# An antibody Fv against ribosomal protein bL21

The target was large ribosomal subunit protein bL21 from *Sulfurovum* sp.

Target sequence (residues named without a prefix): MYAIIKASGQQFKVQEGDIICFDNMGLEPKSAVEFKEVLAVDNGELTVGTPFVEGAVVKGEVINEGRDKKVIIYKKRRRKDSKLKRGFRRDFTRVRITKIA

Starting Fv (H: for heavy and L: for light, each chain numbered sequentially): VH: QVQLVESGGGVVRPGRSLRLSCAASGFTFSIAGMNWVRQAPGKGLEWVAYISMDGRDKYYRDSVKGRFTISRDDSKNTLYLQMNSLRTEDTAVYYCARSANIYIIGKTRMGPLFVWGLGTTVTVSS VL: DIVMTQSPLSLSVTPGEPASISCRSSQSLEDSYGFDYLDWYLQKPGHSPQLLIYLVDNRESGVPDRFSGSGSGTEYTLKISRVEAEDVGVYYCMQTVETPVTFGQGTKLEIK

Predicted structure:
Amino acid sequence: MYAIIKASGQQFKVQEGDIICFDNMGLEPKSAVEFKEVLAVDNGELTVGTPFVEGAVVKGEVINEGRDKKVIIYKKRRRKDSKLKRGFRRDFTRVRITKIA
Amino acid sequence: QVQLVESGGGVVRPGRSLRLSCAASGFTFSIAGMNWVRQAPGKGLEWVAYISMDGRDKYYRDSVKGRFTISRDDSKNTLYLQMNSLRTEDTAVYYCARSANIYIIGKTRMGPLFVWGLGTTVTVSS
Amino acid sequence: DIVMTQSPLSLSVTPGEPASISCRSSQSLEDSYGFDYLDWYLQKPGHSPQLLIYLVDNRESGVPDRFSGSGSGTEYTLKISRVEAEDVGVYYCMQTVETPVTFGQGTKLEIK
Repeated sequence: MYAIIKASGQQFKVQEGDIICFDNMGLEPKSAVEFKEVLAVDNGELTVGTPFVEGAVVKGEVINEGRDKKVIIYKKRRRKDSKLKRGFRRDFTRVRITKIA
Repeated sequence: QVQLVESGGGVVRPGRSLRLSCAASGFTFSIAGMNWVRQAPGKGLEWVAYISMDGRDKYYRDSVKGRFTISRDDSKNTLYLQMNSLRTEDTAVYYCARSANIYIIGKTRMGPLFVWGLGTTVTVSS
Repeated sequence: DIVMTQSPLSLSVTPGEPASISCRSSQSLEDSYGFDYLDWYLQKPGHSPQLLIYLVDNRESGVPDRFSGSGSGTEYTLKISRVEAEDVGVYYCMQTVETPVTFGQGTKLEIK
């Protein structure tokens, strides 16, 4: 059994036990989460939504959060009063898929 | 009711071949990353090979490269390990194992081995 | 290849006492997102291995809360707060940050 879900502007084909990195949700580890934007469910027979499968939900449990680690980039023009130092980072929430209903 | 069942083990002489099979049930096999892990008698666990869900990525431990081939038949829900040119050091229990897929933006990584088979015994002796 | 080194290799524990198993890697298990790829497995006598703790500190479904994991970078620890008879077996750490996937040597836990 698997589902295709829409989250964070992306589509994921998932089944129970899989781990997905989503945009940060600000949730503590062990938090329950639900994904109701289910585009399709296949439990031996494929059900496709228009756009979502009515009544379908994908449940998950938060594992942890992390940040995308980037090389620090200096702006090309460097003046003594305009130094810009940046790490480009993207925060993620990792979720383990626990149930597709 | 998730289950992995290995078969095809046996006693063979060095230089011979065996093909191991792993029958999968209770999950959608076609989107699962699959592995072989072995354990020599009285020894620890040793990862052997991995195959991605679409079969495009195959990885092997160095000691089996060129001799072993991992493959899958999604229409039969079956994982295979073709073992050629067997050596005595290949003697082990061979486990089939499903790895979690870890979906990161733009790619998928192999995750923990959360489903294990019962194992099938391969003995290579003269 | 990443070498995984467990310590101790053997452990004899009185029931009810804590146990601690360490796992050291020859290089960082951290990916570019700051996630560490270290899992723990238990192989009970006569059984297949089973996942115990995944991604450093997450208990697999059905694993008692007396088991906990911690660590980062190159050093990781599995702790059992109070050892019970059913905890006997061999414990393995495993990294999946890069191929080839590698296990530690195993730590045999016995009841005294």

Every structure here was predicted, and every shift in binding was a computational model's judgment of those structures, not a measurement.

## The heavy- and light-chain loops

Trial 1 combined H:F27L, H:I105E and L:Y33R, and it came out about level with the starting design in the prediction. The start had no reliable placement on the target, so there were no old contacts to compare, but this variant could be placed. In CDR-H1, H:L27 only grazed M1 and Q15. In CDR-H3, H:E105 formed a salt bridge with R90. In CDR-L1, L:R33 paired with D68 and rested against F92, but it also brought its positive charge close to R90. That repulsion may have offset part of the benefit of the salt bridges. The start remained the template, meaning the best design so far and the one on which the next changes were made.

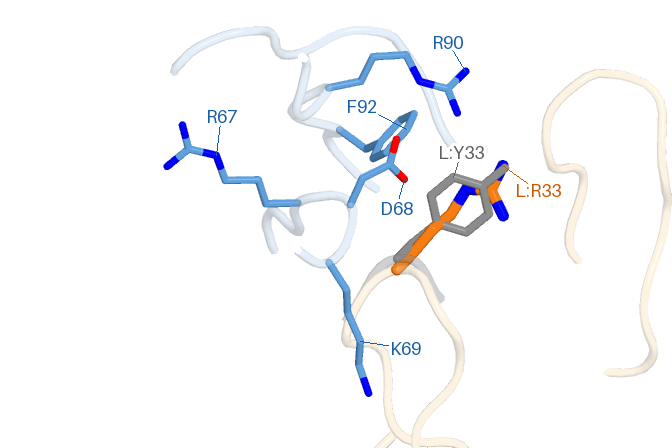
L:Y33R is shown near R67, D68, K69, R90 and F92, with the old side chain in gray, the new one in orange and target residues in blue. Dashes in these pictures mark polar contacts in a single prediction; the text counts only contacts that most of the models share.

Trial 2 put two aromatic rings into CDR-L2 with L:L55Y and L:N58F. By the model, the result was about as likely to bind as the template. Large rings can bury a lot of surface when a matching patch lies opposite them, but this variant settled into no dependable orientation, and neither change was kept.

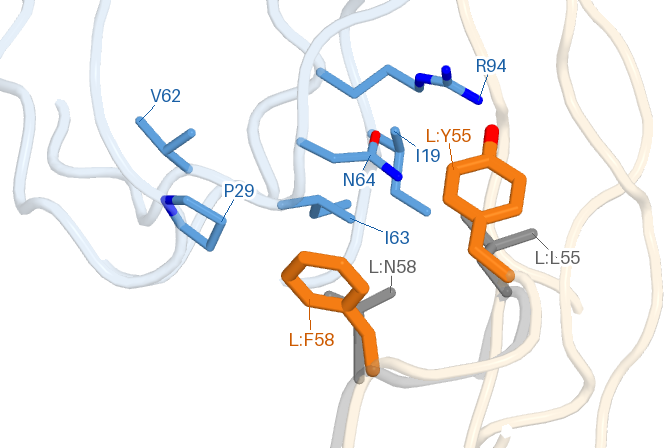
L:L55Y and L:N58F are shown with target residues I19, P29, V62, I63, N64 and R94.

Trial 3 paired H:Y103W in CDR-H3 with L:F35Y in CDR-L1 and came out behind in the prediction. Both positions stayed aromatic, the first gaining a bulkier ring system and the second a hydroxyl. Neither variant nor template had a trustworthy pose, so contacts could not explain the loss.

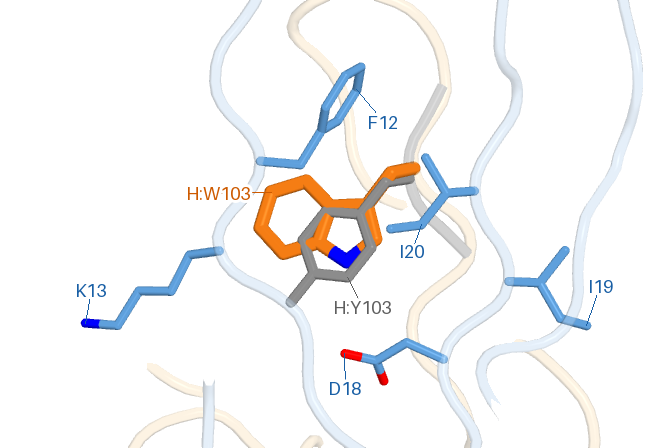
H:Y103W is shown beside target residues F12, K13, D18, I19 and I20.

In trial 4, H:N101R and L:Y33Q made the Fv less likely to bind, by the model. A short neutral amide in CDR-H3 became a long cation, while a ring in CDR-L1 became a flexible polar chain. The placement stayed uncertain, and the cost could not be assigned to either change.

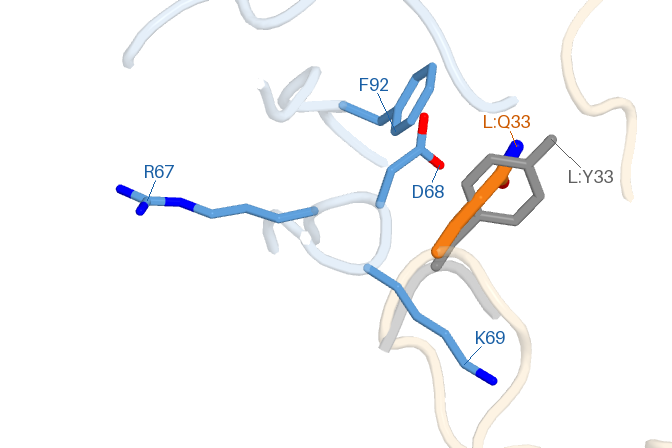
L:Y33Q is drawn with R67, D68, K69 and F92 of the target.

Trial 5 introduced H:I31Y in CDR-H1 along with L:F35Y, and the prediction put it behind the template. Again no reliable complex emerged. Both designs carrying L:F35Y had now lost ground, which cast some suspicion on the added hydroxyl, although a second change accompanied it each time.

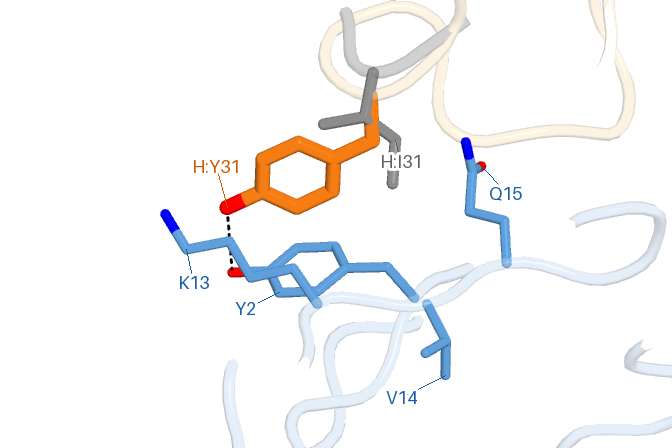
H:I31Y is shown next to target residues Y2, K13, V14 and Q15.

Trial 6 replaced three isoleucines through H:I31V, H:I102E and H:I105E. The model rated it less likely to bind. Two hydrophobic side chains in CDR-H3 had become carboxylates, which are costly to bury without a partner, but with no credible pose that explanation remained a guess. H:I105E had also been present in trial 1, so it evidently did not guarantee a defined placement.

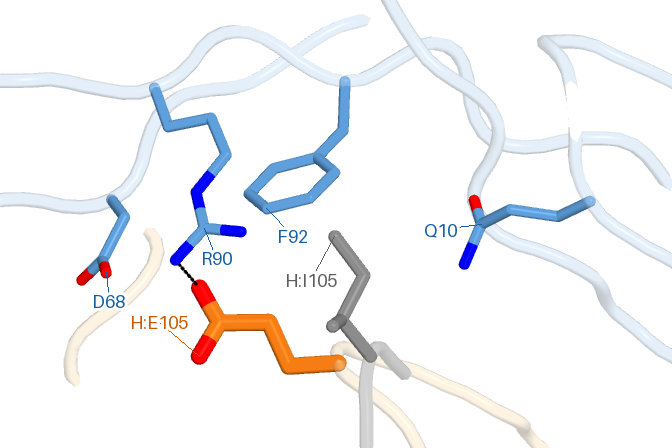
H:I105E is shown with Q10, D68, R90 and F92 of the target.

Trial 7, made up of H:I31Y, L:S32Y and L:Y37N, also finished behind in the prediction. CDR-L1 gained a tyrosine at one position and lost one at another, and the Fv still could not be placed with confidence. All three designs that altered H:I31 had fared worse, though none tested that position alone.

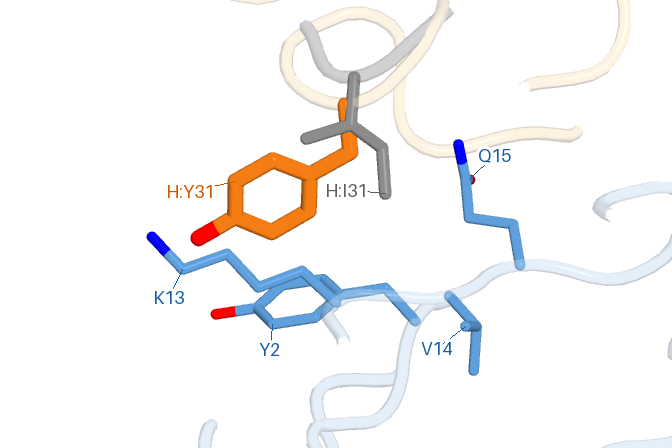
H:I31Y is drawn among target residues Y2, K13, V14 and Q15.

With H:R98L and L:F35D, trial 8 was less likely to bind, by the model. The pair removed a positive charge at the base of CDR-H3 and put a negative one in place of a CDR-L1 ring. The modelled complex was too uncertain to show which mattered.

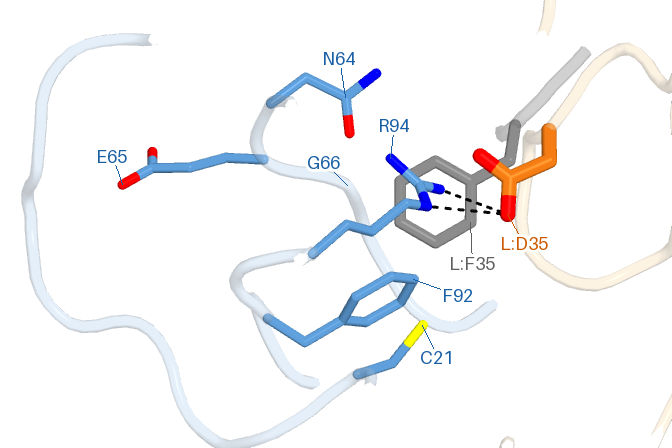
L:F35D is shown near target residues C21, N64, E65, G66, F92 and R94.

Trial 9 combined H:N101R with L:E60Y in CDR-L2 and fell behind in the prediction. There were no dependable contacts to interpret. It shifted the net charge in the opposite direction from trial 8 and still lost, suggesting that overall charge alone was a poor guide. The starting design was still the template.

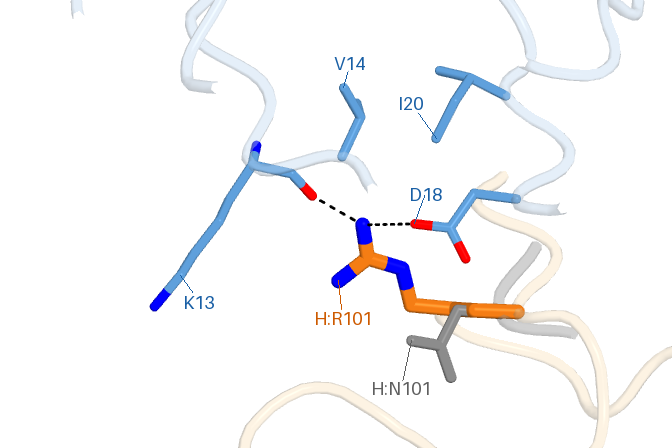
H:N101R is shown beside K13, V14, D18 and I20 of the target.

## The light-chain side

Trial 10 made two changes in CDR-L1, L:S32E and L:F35M, and came out ahead in the prediction. Where the template had lacked a defined pose, L:E32 now formed a backbone-to-backbone hydrogen bond with K69, in a target loop, and L:M35 lay against R94, on a strand. Methionine is nonpolar and flexible, so it may have adapted well to the long hydrocarbon stem of the arginine. The bond from L:E32 used only main-chain atoms and so revealed no particular need for glutamate. Both changes entered the template, with their separate shares unknown.

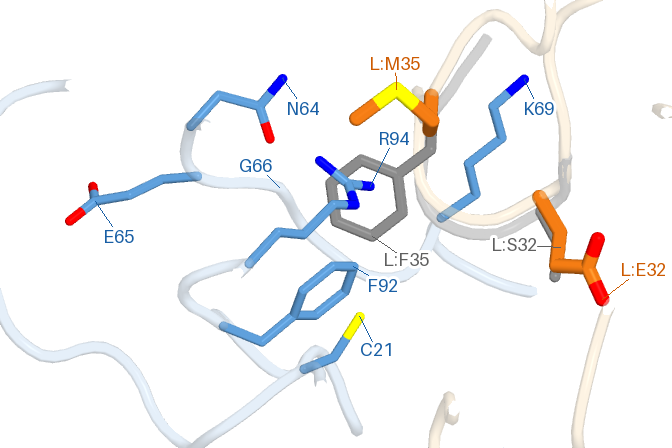
L:F35M and L:S32E are shown with target residues including C21, N64, K69, F92 and R94.

Trial 11 added L:Y33D, L:M35W and L:R59I, and the prediction left it roughly even with the new template. L:Y33 had leaned on D68 and F92 and made a backbone hydrogen bond to R94, whereas L:D33 merely brushed F92. The larger L:W35 kept the R94 contact and also reached N64, G66 and F92. L:I59 removed a positive charge from beside K30 but made no lasting contact of its own.

Elsewhere, H:Y103 gained a hydrogen bond to the K13 backbone, H:I104 met F88 and H:I105 met Q10. Against that, the hydrogen bonds from H:T28 to Q15 and from L:E32 to K69 disappeared, as did the packing of H:N101 against D18. Gains and losses plausibly cancelled, and the changes were not kept.

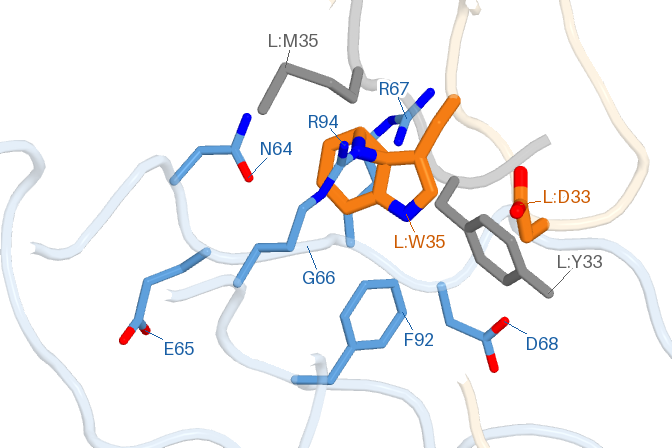
L:M35W and L:Y33D are drawn with the target stretch from N64 to D68, plus F92 and R94.

## In and around CDR-H3

Trial 12 brought in H:S99A and H:T108V, which made the design more likely to bind, by the model. Each change removed a hydroxyl from CDR-H3 with little difference in size. Neither position touched the target steadily, before or after, but H:Y103 gained a hydrogen bond to the K13 backbone. The effect was probably indirect, perhaps through the loop's preferred shape. Both changes were carried forward.

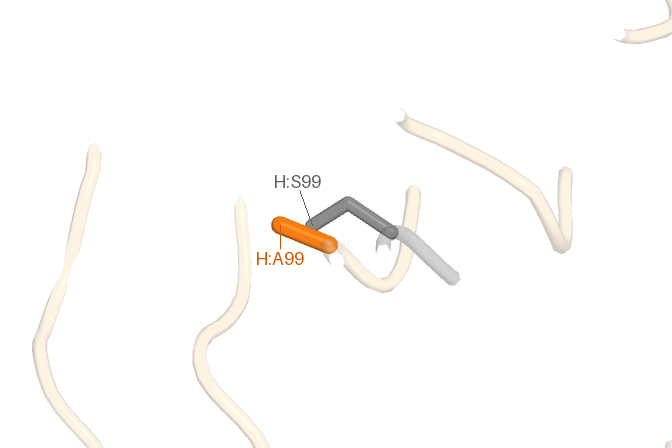
H:S99A is shown with no target residue close enough to be drawn.

Trial 13 tested H:Y103G with H:P112A and landed far behind in the prediction. In the template, H:Y103 had bonded to the K13 backbone, lain against D18 and I20, and made main-chain hydrogen bonds with I19 and C21, much as a neighboring beta strand would. H:P112 had only skimmed I19. After the changes, the model could no longer place the Fv reliably.

Losing the tyrosine was the likelier cause, since glycine both removes the ring and loosens the backbone. Proline also restrains a loop, however, so H:P112A may have contributed. The template stayed as it was.

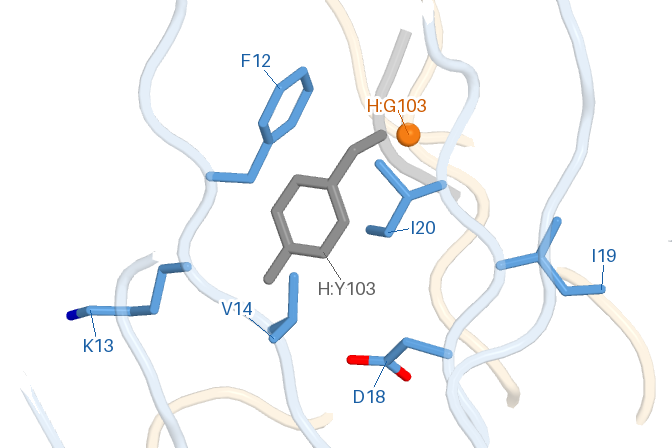
H:Y103G is shown with target residues F12, K13, V14, D18, I19 and I20.

Trial 14 combined H:I105G with L:D36T and L:D57S, and the model judged it more likely to bind. H:I105 had rested on R90, a contact that glycine gave up, and neither light-chain position had a steady partner in either form. H:I104 gained packing against C21, while H:R98 lost its salt bridge with D18.

These contacts did not readily explain the gain. Glycine may have let the neighboring H:I104 settle against the strand, or removing two aspartates may have helped the light-chain loops. All three changes joined the template.

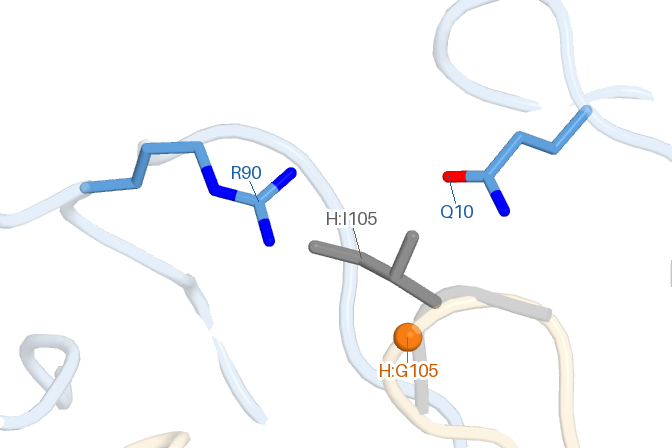
H:I105G is drawn near Q10 and R90 of the target.

## Around I19 and the flanking patches

Trial 15 consisted of H:T28Y, H:I102L and L:N58F. By the model, it was far less likely to bind. H:T28 had bonded to the M1 backbone and touched Y2. The tyrosine kept the backbone bond to Q15, but instead packed against M1 and N43 and bonded to the backbone of N43 and G44. H:L102 only grazed I19 and C21, where isoleucine had sat against I19. L:F58 kept I63 and added N64 and R94.

New packing also appeared between H:Y103 and K13, L:Y33 and R90, and L:M35 and C21. Meanwhile, packing was lost between H:I31 and K13, H:R98 and Q15, and H:I104 and C21. One reading was that bulkier flanks and a differently branched residue at H:102 had unseated the heavy chain, at a cost the new contacts could not repay. The changes were dropped.

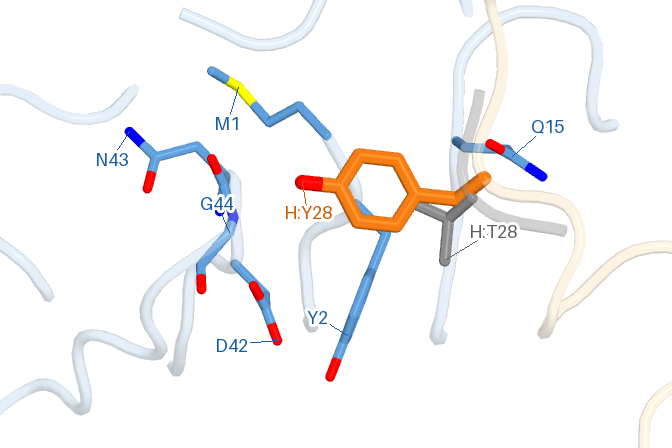
H:T28Y is shown among target residues M1, Y2, Q15, D42, N43 and G44.

Trial 16 paired H:V108I with the reversion L:M35F and came out slightly behind in the prediction. H:108 still had no steady target contact. L:F35 reached I19 and C21 as well as R94, H:I104 met F92, L:Y33 met D68, and the salt bridge from H:R98 to D18 returned. However, the framework residue L:Y54 lost its packing against I19 and I63, and L:N58 also left I63. The rigid ring may have nudged the light chain off that hydrophobic patch, though the difference was small and neither change was tested alone. Neither was kept.

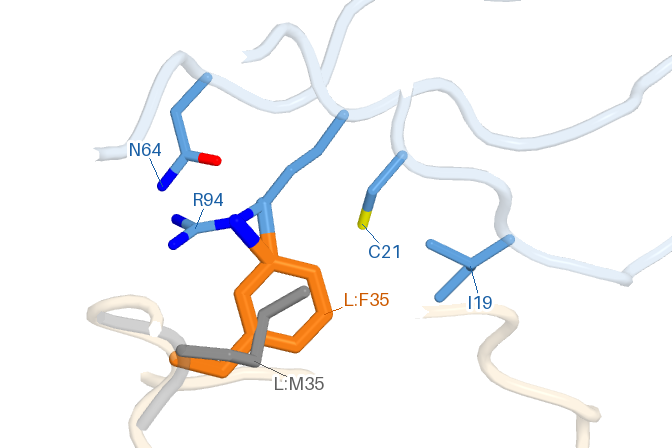
L:M35F is shown beside target residues I19, C21, N64 and R94.

## The interface as a whole

The best design was the template from trial 14, carrying H:S99A, H:I105G, H:T108V, L:S32E, L:F35M, L:D36T and L:D57S. It came out far ahead of the start in the prediction, with moderate confidence in its modelled interface.

Final Fv: VH: QVQLVESGGGVVRPGRSLRLSCAASGFTFSIAGMNWVRQAPGKGLEWVAYISMDGRDKYYRDSVKGRFTISRDDSKNTLYLQMNSLRTEDTAVYYCARAANIYIGGKVRMGPLFVWGLGTTVTVSS VL: DIVMTQSPLSLSVTPGEPASISCRSSQSLEDEYGMTYLDWYLQKPGHSPQLLIYLVSNRESGVPDRFSGSGSGTEYTLKISRVEAEDVGVYYCMQTVETPVTFGQGTKLEIK

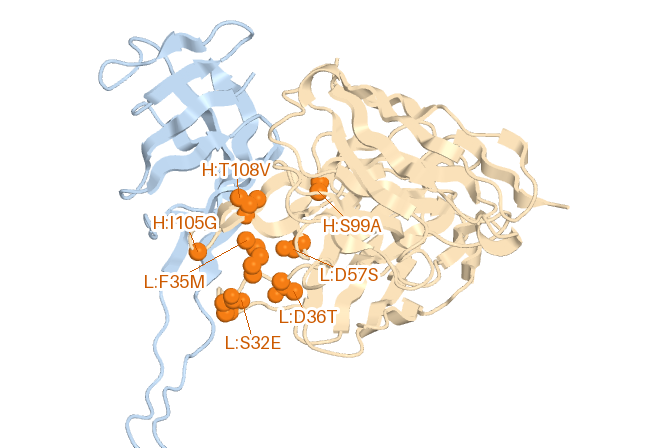
The whole final complex is shown with the target in pale blue, the binder in pale orange and the side chains that differ from the start as orange spheres.

The predictions favored a CDR-H3 running along the target strand from D18 to C21, with H:N101 and H:Y103 supplying main-chain pairing. The favored side chains were a small amide at H:101, isoleucines at H:102 and H:104 against I19 and C21, and tyrosine at H:103 against F12, V14, D18 and I20. Beside them, compact H:T28 and hydrophobic H:I31 covered the area around Y2 and Q15, and H:R98 bonded to the E16 backbone. Small residues without hydroxyls were favored at H:99, H:105 and H:108, though only as parts of combined changes.

On the light chain, the favored arrangement surrounded R94 with backbone bonds from L:Y33 and L:G34 and a flexible, nonpolar L:M35. Aromatic L:Y54 covered I19 and I63 and bonded to R96, which also paired with acidic L:E60.

The predictions went against designs that stripped the ring from H:103, put arginine at H:101, replaced H:I102, or placed tyrosine at H:28 or H:31, always alongside other changes. Extra contacts, even a salt bridge, brought no predicted gain when packing against I19 was given up with them.